# Mutations in a minibinder against a Methylobacterium Crp-type helix-turn-helix protein

The target was an HTH crp-type domain-containing protein from Methylobacterium, shown as a sequence that may represent one domain.

Target sequence: MASAFIRRLKQAGPLSDLEQDVLLSLVVNPQDVAARQDIIGQHAAPVFLLMSGLACRYATLPDGTRRIAAFIIPGDLVGSSAGFTSGLPWHVGTLTRCSVAELSRPDLCTLTRTYPGIRCALRWLMQDELNRVRAWLLNDSQPSLQRVAHLLCELQARLEAVGLTGQGELSLSQADLADAAAISHVHVSRVLQTLFSERLVSLGHQKLTLTDVPRLRALAGFDPGYLAAGVAELAADDLLGGG

Starting binder, 94 residues: DDDDEEFDELFDRYSKRLRKFNHYDAEEILEVLQDILDMDGEDFIEFLEYEYDEFQDLLDRYEENGDDDDDEDFIEALRIIVEFLRRLLEIREN

Predicted starting complex, target first:
């Protein structure tokens, strides 16, 4: 029984059956959260596991527009640990209906002290997030067609890695894409029209499907290598004695 | 053929309404709408239904929160776009 959470953490390296069991024991009382709602914890400095759906990290800019800085997929840990430098205007909100579990921060800390595999996996999650932030930064310098294509390719690759892209469908609105790409909603419509006309996407009721991933990746200049780079870095750190 | 004439007349009417809003996006919006009209049958229906859903969603988001005069002009342009897409859907579905 591999969940998206366990699949995600195994990208950093092996987890024993015991490590998997104790991690899953932290996942209690998942809550249903409607689309377009902020995720709010019961405790100070909450840590959340996204169980299903799609969420984002976003800020509202001074002109009232929303900027999405990250997509959050099932298996991701989200919360104040990502915002240890509190005071930034970032929020975590749902894009679709989500299932979310709040994890005990003290228990999570205990597991990282007790289990080297869990410790390495959680450090990898932080490095993986940093690599994606850097990739989005570079992507912001691209023309809008390439920029949107890259966002779609990255999301598809992340969902595939946790076993969630069975039909290649993405539940992503134009409004959300616009805010992630930092372009107008009408301009995203033009971009999607181009992708659709070139048979790079298909469109259905509340879904977008990538129909030619290799060609879309070439258009985007998308190389998934940065999604795997954290594994090599963690392995080197382990060789140097866990520092 | 009869649908094509009706589409052209509808496009002309709604393009005049959209141009009344001296908004940066008006010509980009009109290009998107024209490109939808130029699509072949099944692609036309597929993209039209998708765009209707997406622009309706966008309009709903702004109507919940928009009170600014600048927002009012943009919201009215969104209403015009949604109405146009709805009428195109009605023509094709009949």
């Amino acid at each position: 029984m591999a969940s998206a959470f366990i699949r995600r953490l195994k990208q950093a390296g092996p987890l024993s059956d015991l490590e998997q069991d104790v991690l899953l024991s932290l996942v209690v009382n998942p809550q249903d959260v409607a689309a377009r709602q902020d995720i709010i914890g019961q405790h100070a400095a909450p840590v959340f596991l996204l169980m299903s759906g799609l969420a984002c990290r976003y800020a509202t800019l001074p002109d009232g527009t929303r900027r999405i800085a990250a997509f959050i997929i099932p298996g991701d840990l989200v919360g104040s640990s990502a915002g240890f430098t509190s005071g930034l205007p970032w929020h975590v909100g749902t894009l679709t209906r989500c299932s979310v579990a709040e994890l005990s921060r003290p228990d999570l800390c205990t597991l990282t002290r007790t289990y080297p595999g869990i410790r390495c996996a959680l450090r990898w999650l932080m490095q993986d997030e940093l690599n994606r932030v850097r990739a989005w930064l570079l992507n912001d310098s691209q023309p809008s067609l390439q920029r949107v294509a890259h966002l779609l390719c990255e999301l598809q690759a992340r969902l595939e890695a946790v076993g969630l892209t069975g039909q290649g469908e993405l539940s992503l609105s134009q409004a959300d894409l616009a805010d992630a790409a930092a372009i107008s909603h009408v301009h995203v419509s033009r971009v999607l029209q181009t992708l659709f006309s070139e048979r790079l996407v298909s469109l259905g009721h509340q879904k977008l499907t990538l129909t030619d991933v290799p060609r879309l990746r070439a258009l985007a200049g998308f190389d998934p290598g940065y999604l795997a780079a954290g594994v090599a870095e963690l392995a080197a750190d382990d060789l140097l004695g866990g520092g | 053929d009869d649908d094509d004439e009706e589409f052209d007349e509808l496009f002309d009417r709604y393009s005049k309404r959209l141009r009344k809003f001296n908004h940066y996006d008006a010509e980009e919006i009109l290009e998107v709408l024209q490109d939808i009209l130029d699509m072949d049958g099944e692609d036309f229906i597929e993209f039209l239904e998708y765009e209707y859903d997406e622009f309706q969603d966008l309009l709903d988001r702004y109507e919940e929160n928009g009170d600014d005069d600048d927002d009012e002009d943009f919201i009215e342009a969104l209403r015009i776009i949604v109405e146009f897409l709805r009428r195109l859907l009605e023509i094709r579905e009949n």

The site comprised the target helix spanning H185 to S197, the helical stretch Q174 to D176, and nearby loops, including R199 to L208. The starting binder faced it with helices 2 and 3. All structures and outcomes were computed, and none was confirmed by experiment.

## Round 1: L89I

Binder L89, in helix 4, had no consistent contact with the target. With L89I, the design ranked about level with the start. Isoleucine also stayed off the interface, as might be expected of a conservative exchange there, and the starting design was retained.

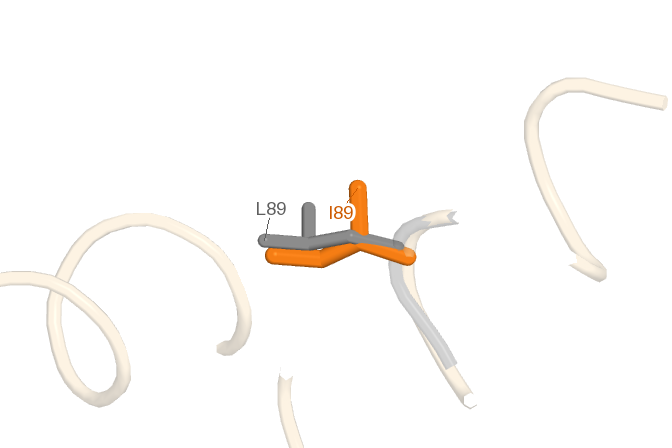
L89I is shown with the old side chain in gray and the new one in orange; target residues, blue in these close-ups, were too distant to draw. Dashes in these pictures mark polar contacts in a single prediction; the description keeps to bonds found in a majority of the models.

## Round 2: I36G, Y50F, D53Y, D57Q

Binder I36, in helix 2, grazed target Q193. In helix 3, Y50 rested against target Q174, L192 and L203, D53 hydrogen-bonded to target H205, and D57 had no regular partner. The variant was predicted to bind far better and became the best design so far.

F50 kept the tyrosine's partners and also reached target Q206 and K207, while Y53 lay against Q206. G36 still only brushed Q193, and Q57 made no lasting contact. Elsewhere, binder D25 gained a hydrogen bond to target S184, and binder R61 lost a salt bridge to target D176. Broader aromatic packing against the target loop may have helped, but no single mutation could be credited.

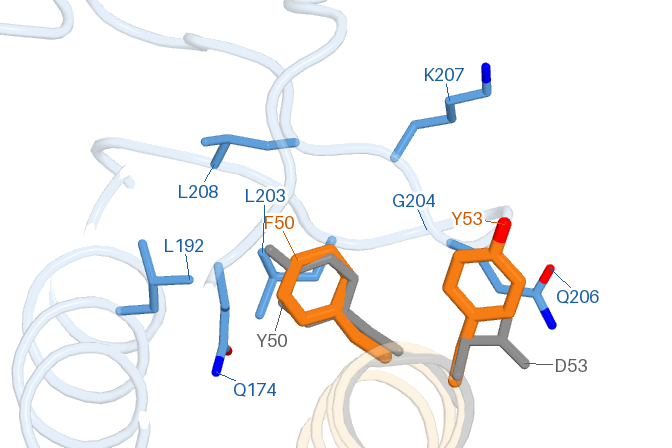
Y50F and D53Y are shown with target Q174, L192, L203, G204 and Q206 to L208.

## Round 3: R61F

Binder R61, in helix 3, lay near the like-charged target residues R36 and R66. R61F ranked far lower and was discarded. Phenylalanine found no stable partner, the binder shifted, and binder E54 lost contact with target S173. Removing an apparent repulsion thus brought no benefit, perhaps because a ring suited this polar edge less than a flexible, charged side chain did.

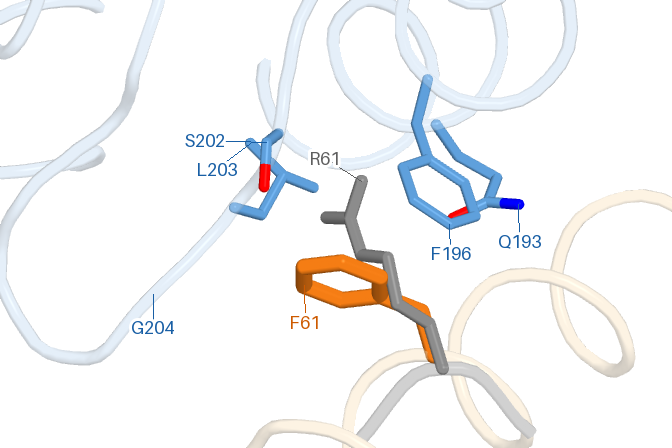
R61F is shown with the old binder laid onto the new pose, beside target Q193, F196 and S202 to G204.

## Round 4: A77V

Binder A77, in helix 4, made no sustained contact with the target. A77V was a better predicted binder and became the best design so far. Valine did not reach the target either, and binder F50 lost contact with target Q174, so the contacts did not explain the gain. An effect on the binder's internal packing was one possibility.

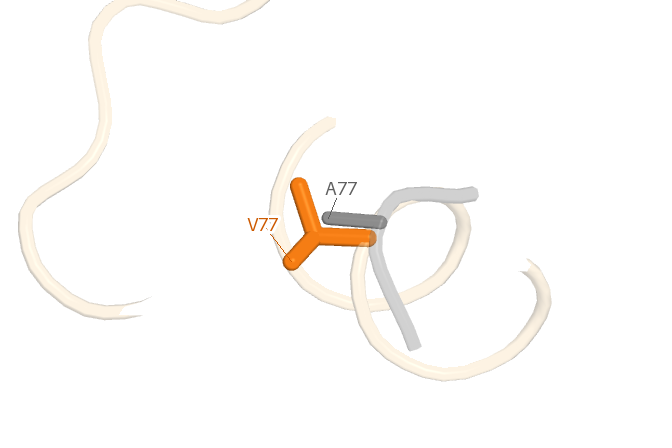
A77V is shown with no target residue near enough to draw.

## Round 5: F55L

Binder F55, in helix 3, leaned against target H185 and V186. The leucine variant was predicted to bind worse and was dropped. L55 only skimmed target Q174 and S189, and binder E46 lost its hydrogen bond to the target L203 backbone. The smaller side chain probably could not cover the start of the target helix as the ring had.

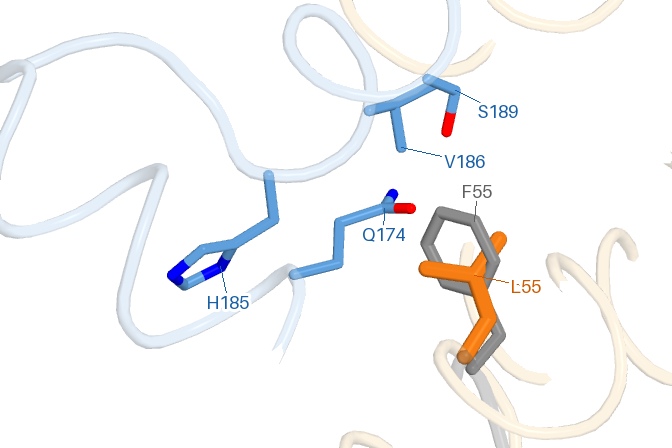
F55L is shown with target Q174, H185, V186 and S189.

## Round 6: F74Y

Binder F74 reached from helix 4 to target H185. F74Y left the ranking essentially unchanged and was not adopted. Tyrosine preserved the contact and added a hydrogen bond to H185, whose benefit may have been offset by the cost of taking a hydroxyl out of water.

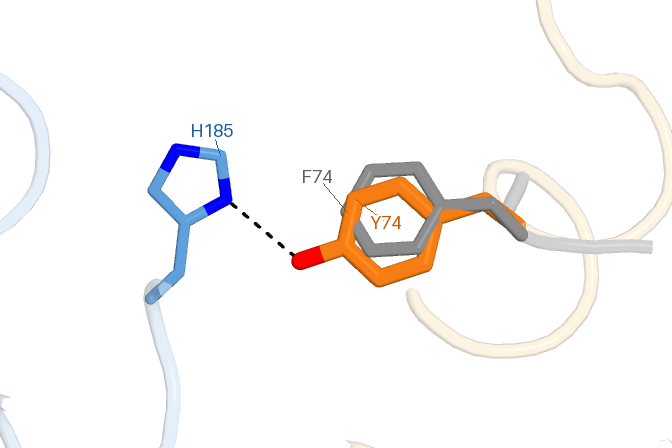
F74Y is shown with target H185.

## Round 7: E46K, F47Y, E51G, Y53E

All of these positions lay in binder helix 3. E46 contacted target F196 and hydrogen-bonded to the backbone of L203 and G204, while F47 covered target Q193, F196 and L203. E51 hydrogen-bonded to target Q174 and S189, and Y53 touched target Q206. The combination ranked far lower and was rejected.

The variant could not be placed reliably on the target. Lysine and glycine side chains cannot accept hydrogen bonds as glutamate does, and glycine tends to weaken helices, but the individual effects were not separable.

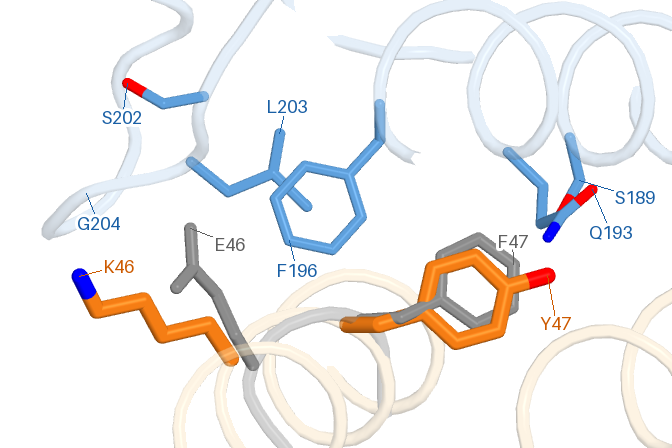
F47Y and E46K are shown with target S189, Q193, F196 and S202 to G204.

## Round 8: E31Y, D35L, D43M, E46V

In binder helix 2, E31 formed a salt bridge with target R190, and D35 lightly touched R190 and Q193. In helix 3, D43 paired with target R199 and met F196, while E46 held the target loop backbone. Predicted binding was far worse, and the mutations were not kept.

Y31 lay against R190, L35 grazed Q193, and M43 and V46 touched F196. The binder moved, and its F50 lost target Q206, K207 and L208. Nonpolar contact apparently did not compensate for the lost salt bridges and hydrogen bonds.

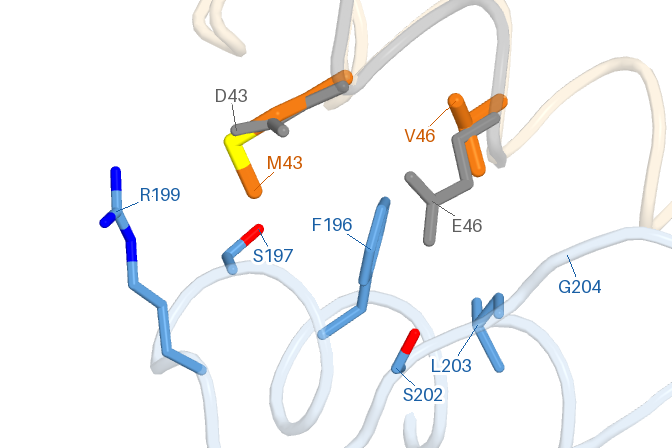
E46V and D43M are shown with target F196, S197, R199 and S202 to G204.

## Round 9: E31Q, F47T, E51S, R61K

Binder E31 paired with target R190, F47 covered target Q193, F196 and L203, E51 bonded to target Q174 and S189, and R61 rested against target R36. This variant was a far poorer predicted binder and was set aside.

It was modelled on a different surface, with Q31 glancing off the region around target F84, T47 and S51 brushing target Q127 and L130, and K61 unengaged. Losing a ring and acidic groups together probably left too little to hold the original site.

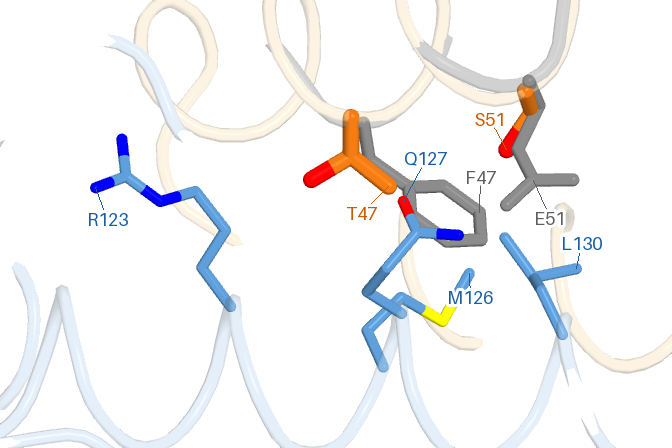
F47T and E51S are shown with the old binder laid onto the new pose, beside target R123, M126, Q127 and L130.

## Round 10: E46V

Binder E46 sat against target F196 and hydrogen-bonded to the backbone of L203 and G204. On its own, E46V ranked far below the best design so far and was discarded.

Valine still touched F196 and L203 but lacked the hydrogen bonds, and binder F50 lost target Q206 and K207. The carboxylate probably secured the loop against which F50 lay. This mutation alone could have accounted for a large drop in round 8.

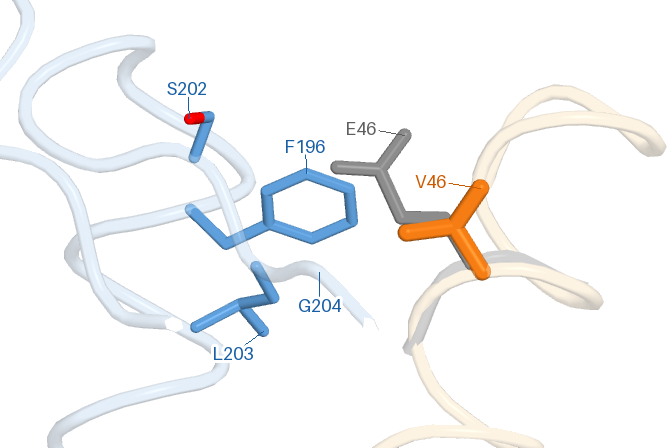
E46V is shown with target F196 and S202 to G204.

## Round 11: R61Y

Binder R61 touched target R36 and lay close to R66. Tyrosine at this position was predicted to bind worse, so arginine stayed. Y61 made only slight contact with R36, and binder E46 lost its hold on target L203. Neither aromatic replacement had helped, although the local contacts did not clearly explain the preference for arginine.

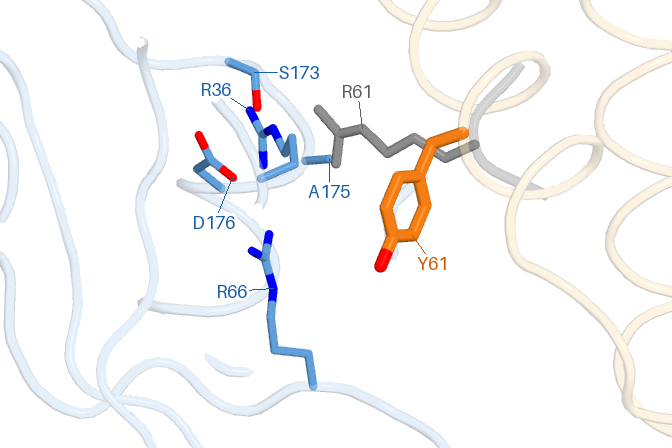
R61Y is shown with target R36, R66, S173, A175 and D176.

## Round 12: E49I

Binder E49, in helix 3, made only marginal contact with target Q206. E49I ranked far lower and was not carried forward. Isoleucine was similarly peripheral, but binder E46 lost its hydrogen bond to target L203, and binder F50 lost target L208. The β-branched residue may have disturbed these neighbors, since its own contacts did not explain so large a drop.

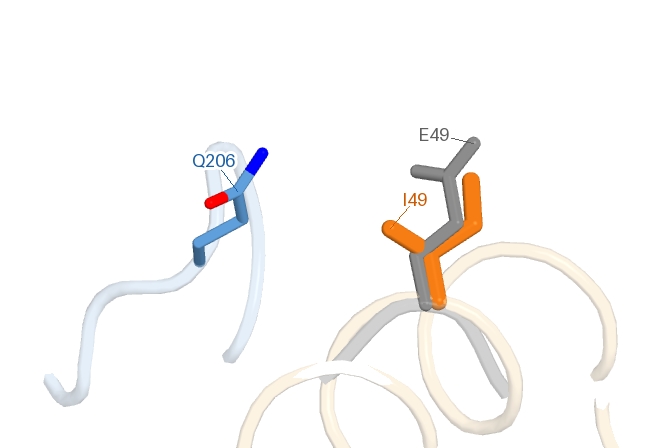
E49I is shown with target Q206.

## Round 13: D35W, D43T, E46I, E54H

Binder D35 grazed target R190 and Q193, D43 paired with target R199, and E46 bonded to the target loop backbone. Binder E54, in helix 3, touched target S173 and hydrogen-bonded to the Q174 backbone. The result was a far poorer predicted binder, which was rejected.

No dependable arrangement of the complex emerged. Isoleucine at position 46 presumably shared valine's shortcoming, leaving the contributions of the other mutations unknown.

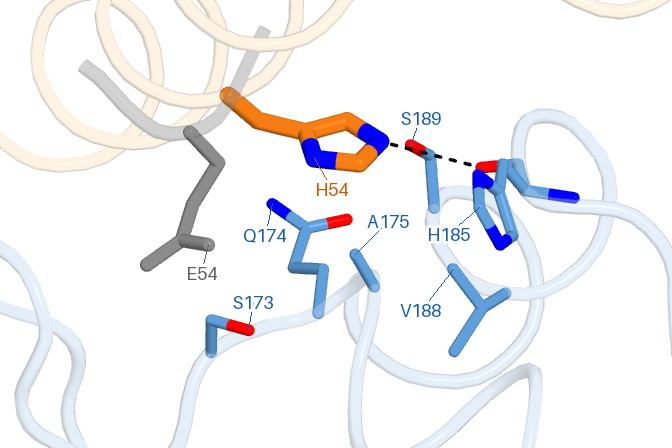
E54H is shown with target S173 to A175, H185, V188 and S189.

## Round 14: E28Y, I29V, D35E, D43G

In binder helix 2, E28 hydrogen-bonded to target H187, E28 and I29 both met target V186, and D35 brushed target R190 and Q193. Binder D43 formed the salt bridge to target R199. The variant ranked far lower and was dropped.

Its position on the target was uncertain. Removing polar partners at both ends of the target helix was a plausible cause, although no mutation was isolated.

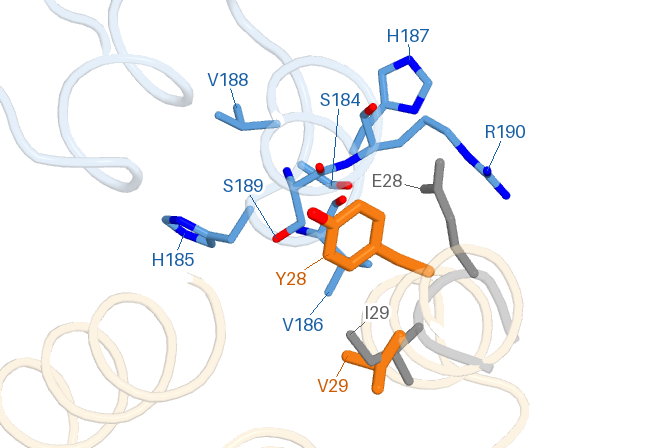
E28Y and I29V are shown with the variant laid onto the earlier design's pose, beside target S184 to R190.

## Round 15: E46Y

Binder E46 lay beside target F196, accepting hydrogen bonds from the L203 and G204 backbone. E46Y was predicted to bind far worse and was not kept. The prediction did not settle on a credible binding mode. With both a small nonpolar residue and a large aromatic one disfavored here, the carboxylate appeared to matter more than nonpolar contact with F196.

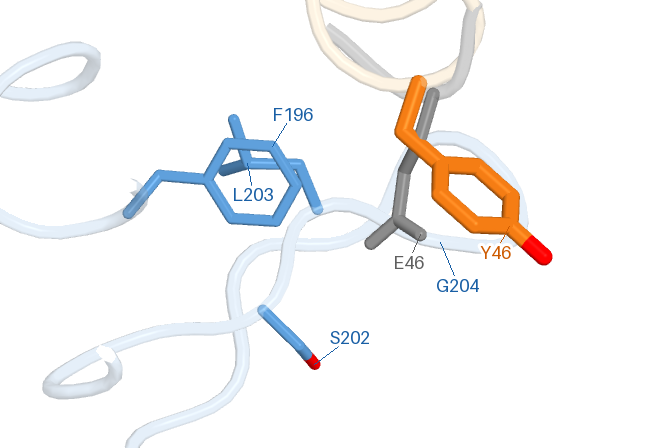
E46Y is shown with the variant laid onto the earlier design's pose, beside target F196 and S202 to G204.

## Round 16: D25N

Binder D25, in helix 2, hydrogen-bonded to target S184 and touched V186. The asparagine variant ranked lower, and aspartate was retained. N25 lacked the hydrogen bond and only skimmed V186. A negative charge probably suited this spot because it accepts hydrogen bonds strongly and complements the partial positive charge at the start of the target helix.

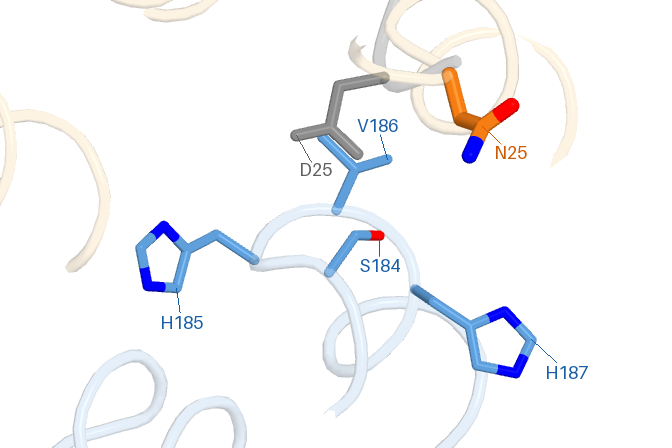
D25N is shown with target S184 to H187.

## Round 17: E28D

Binder E28 contacted target V186 and hydrogen-bonded to H187. E28D was a poorer predicted binder and was set aside. Aspartate kept V186 and formed a salt bridge with target R190, but lost H187. Charge alone seemed insufficient, with glutamate's extra length probably needed to reach the histidine.

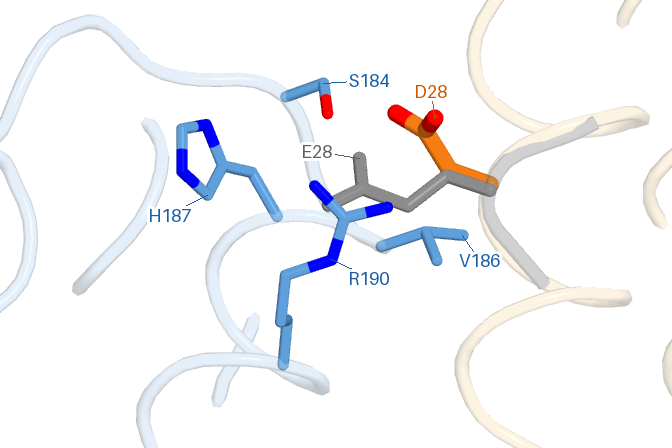
E28D is shown with target S184, V186, H187 and R190.

## Round 18: D35Y, D43V, F47R, F55S

Binder D35 lightly touched target R190 and Q193, and D43 paired with target R199. Binder F47 covered target Q193, F196 and L203, while F55 covered target H185 and V186. Together, the mutations ranked far lower and were discarded.

The complex could not be modelled with confidence. Exchanging both rings for polar residues while removing a salt bridge probably undermined the interface, though the share of each change was unresolved.

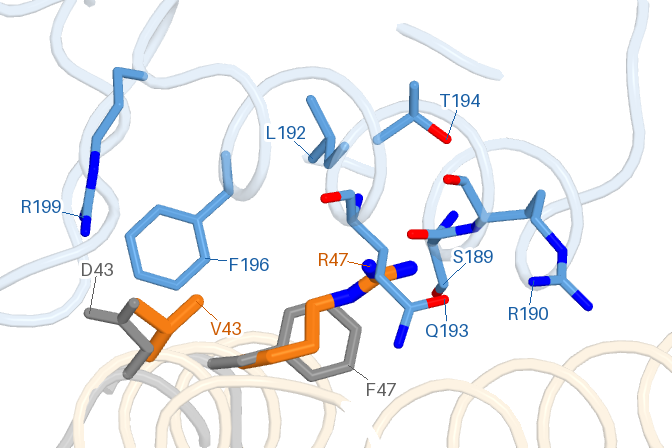
F47R and D43V are shown with the variant laid onto the earlier design's pose, beside target S189, R190, L192 to T194, F196 and R199.

## The final design and the target's preferences

The best design overall came from round 4 and carried I36G, Y50F, D53Y, D57Q and A77V. It ranked far higher than the start, and its interface was predicted with confidence.

Final sequence: DDDDEEFDELFDRYSKRLRKFNHYDAEEILEVLQDGLDMDGEDFIEFLEFEYYEFQQLLDRYEENGDDDDDEDFIEVLRIIVEFLRRLLEIREN

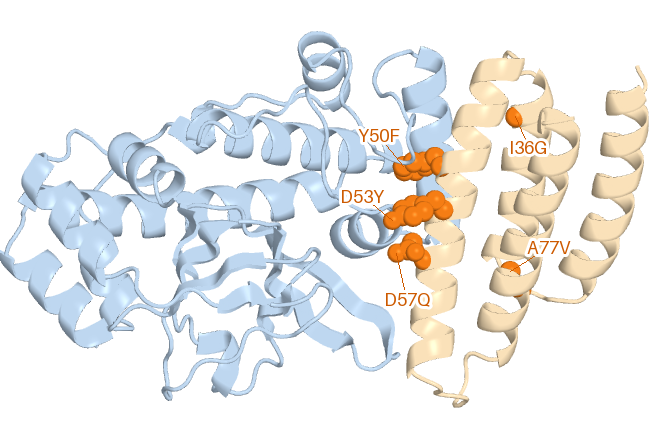
The whole final complex is shown with the target in pale blue, the binder in pale orange, and side chains differing from the start as orange spheres.

The predictions favored aromatic packing bordered by precisely placed acids. Binder F47 and F50 covered the patch formed by target L192, F196 and L203, with Y53 against target Q206, although these rings were never changed singly. At target H185 and V186, binder position 55 preferred phenylalanine to leucine, while position 74 accepted phenylalanine or tyrosine. Valine was preferred to alanine at position 77, away from the interface.

Among the binder's acids, single mutations most strongly supported E46, which bonded to the target L203 and G204 backbone. They also supported the charge of D25 at target S184 and the length of E28 at target H187. Binder E31 and D43 paired with target R190 and R199, and E51 and E54 bonded around target Q174, but the evidence for these came only from combined mutations.

The predictions disfavored trading these acids for nonpolar or aromatic residues, placing isoleucine at binder position 49, and replacing binder R61 with a ring, despite the like charges nearby.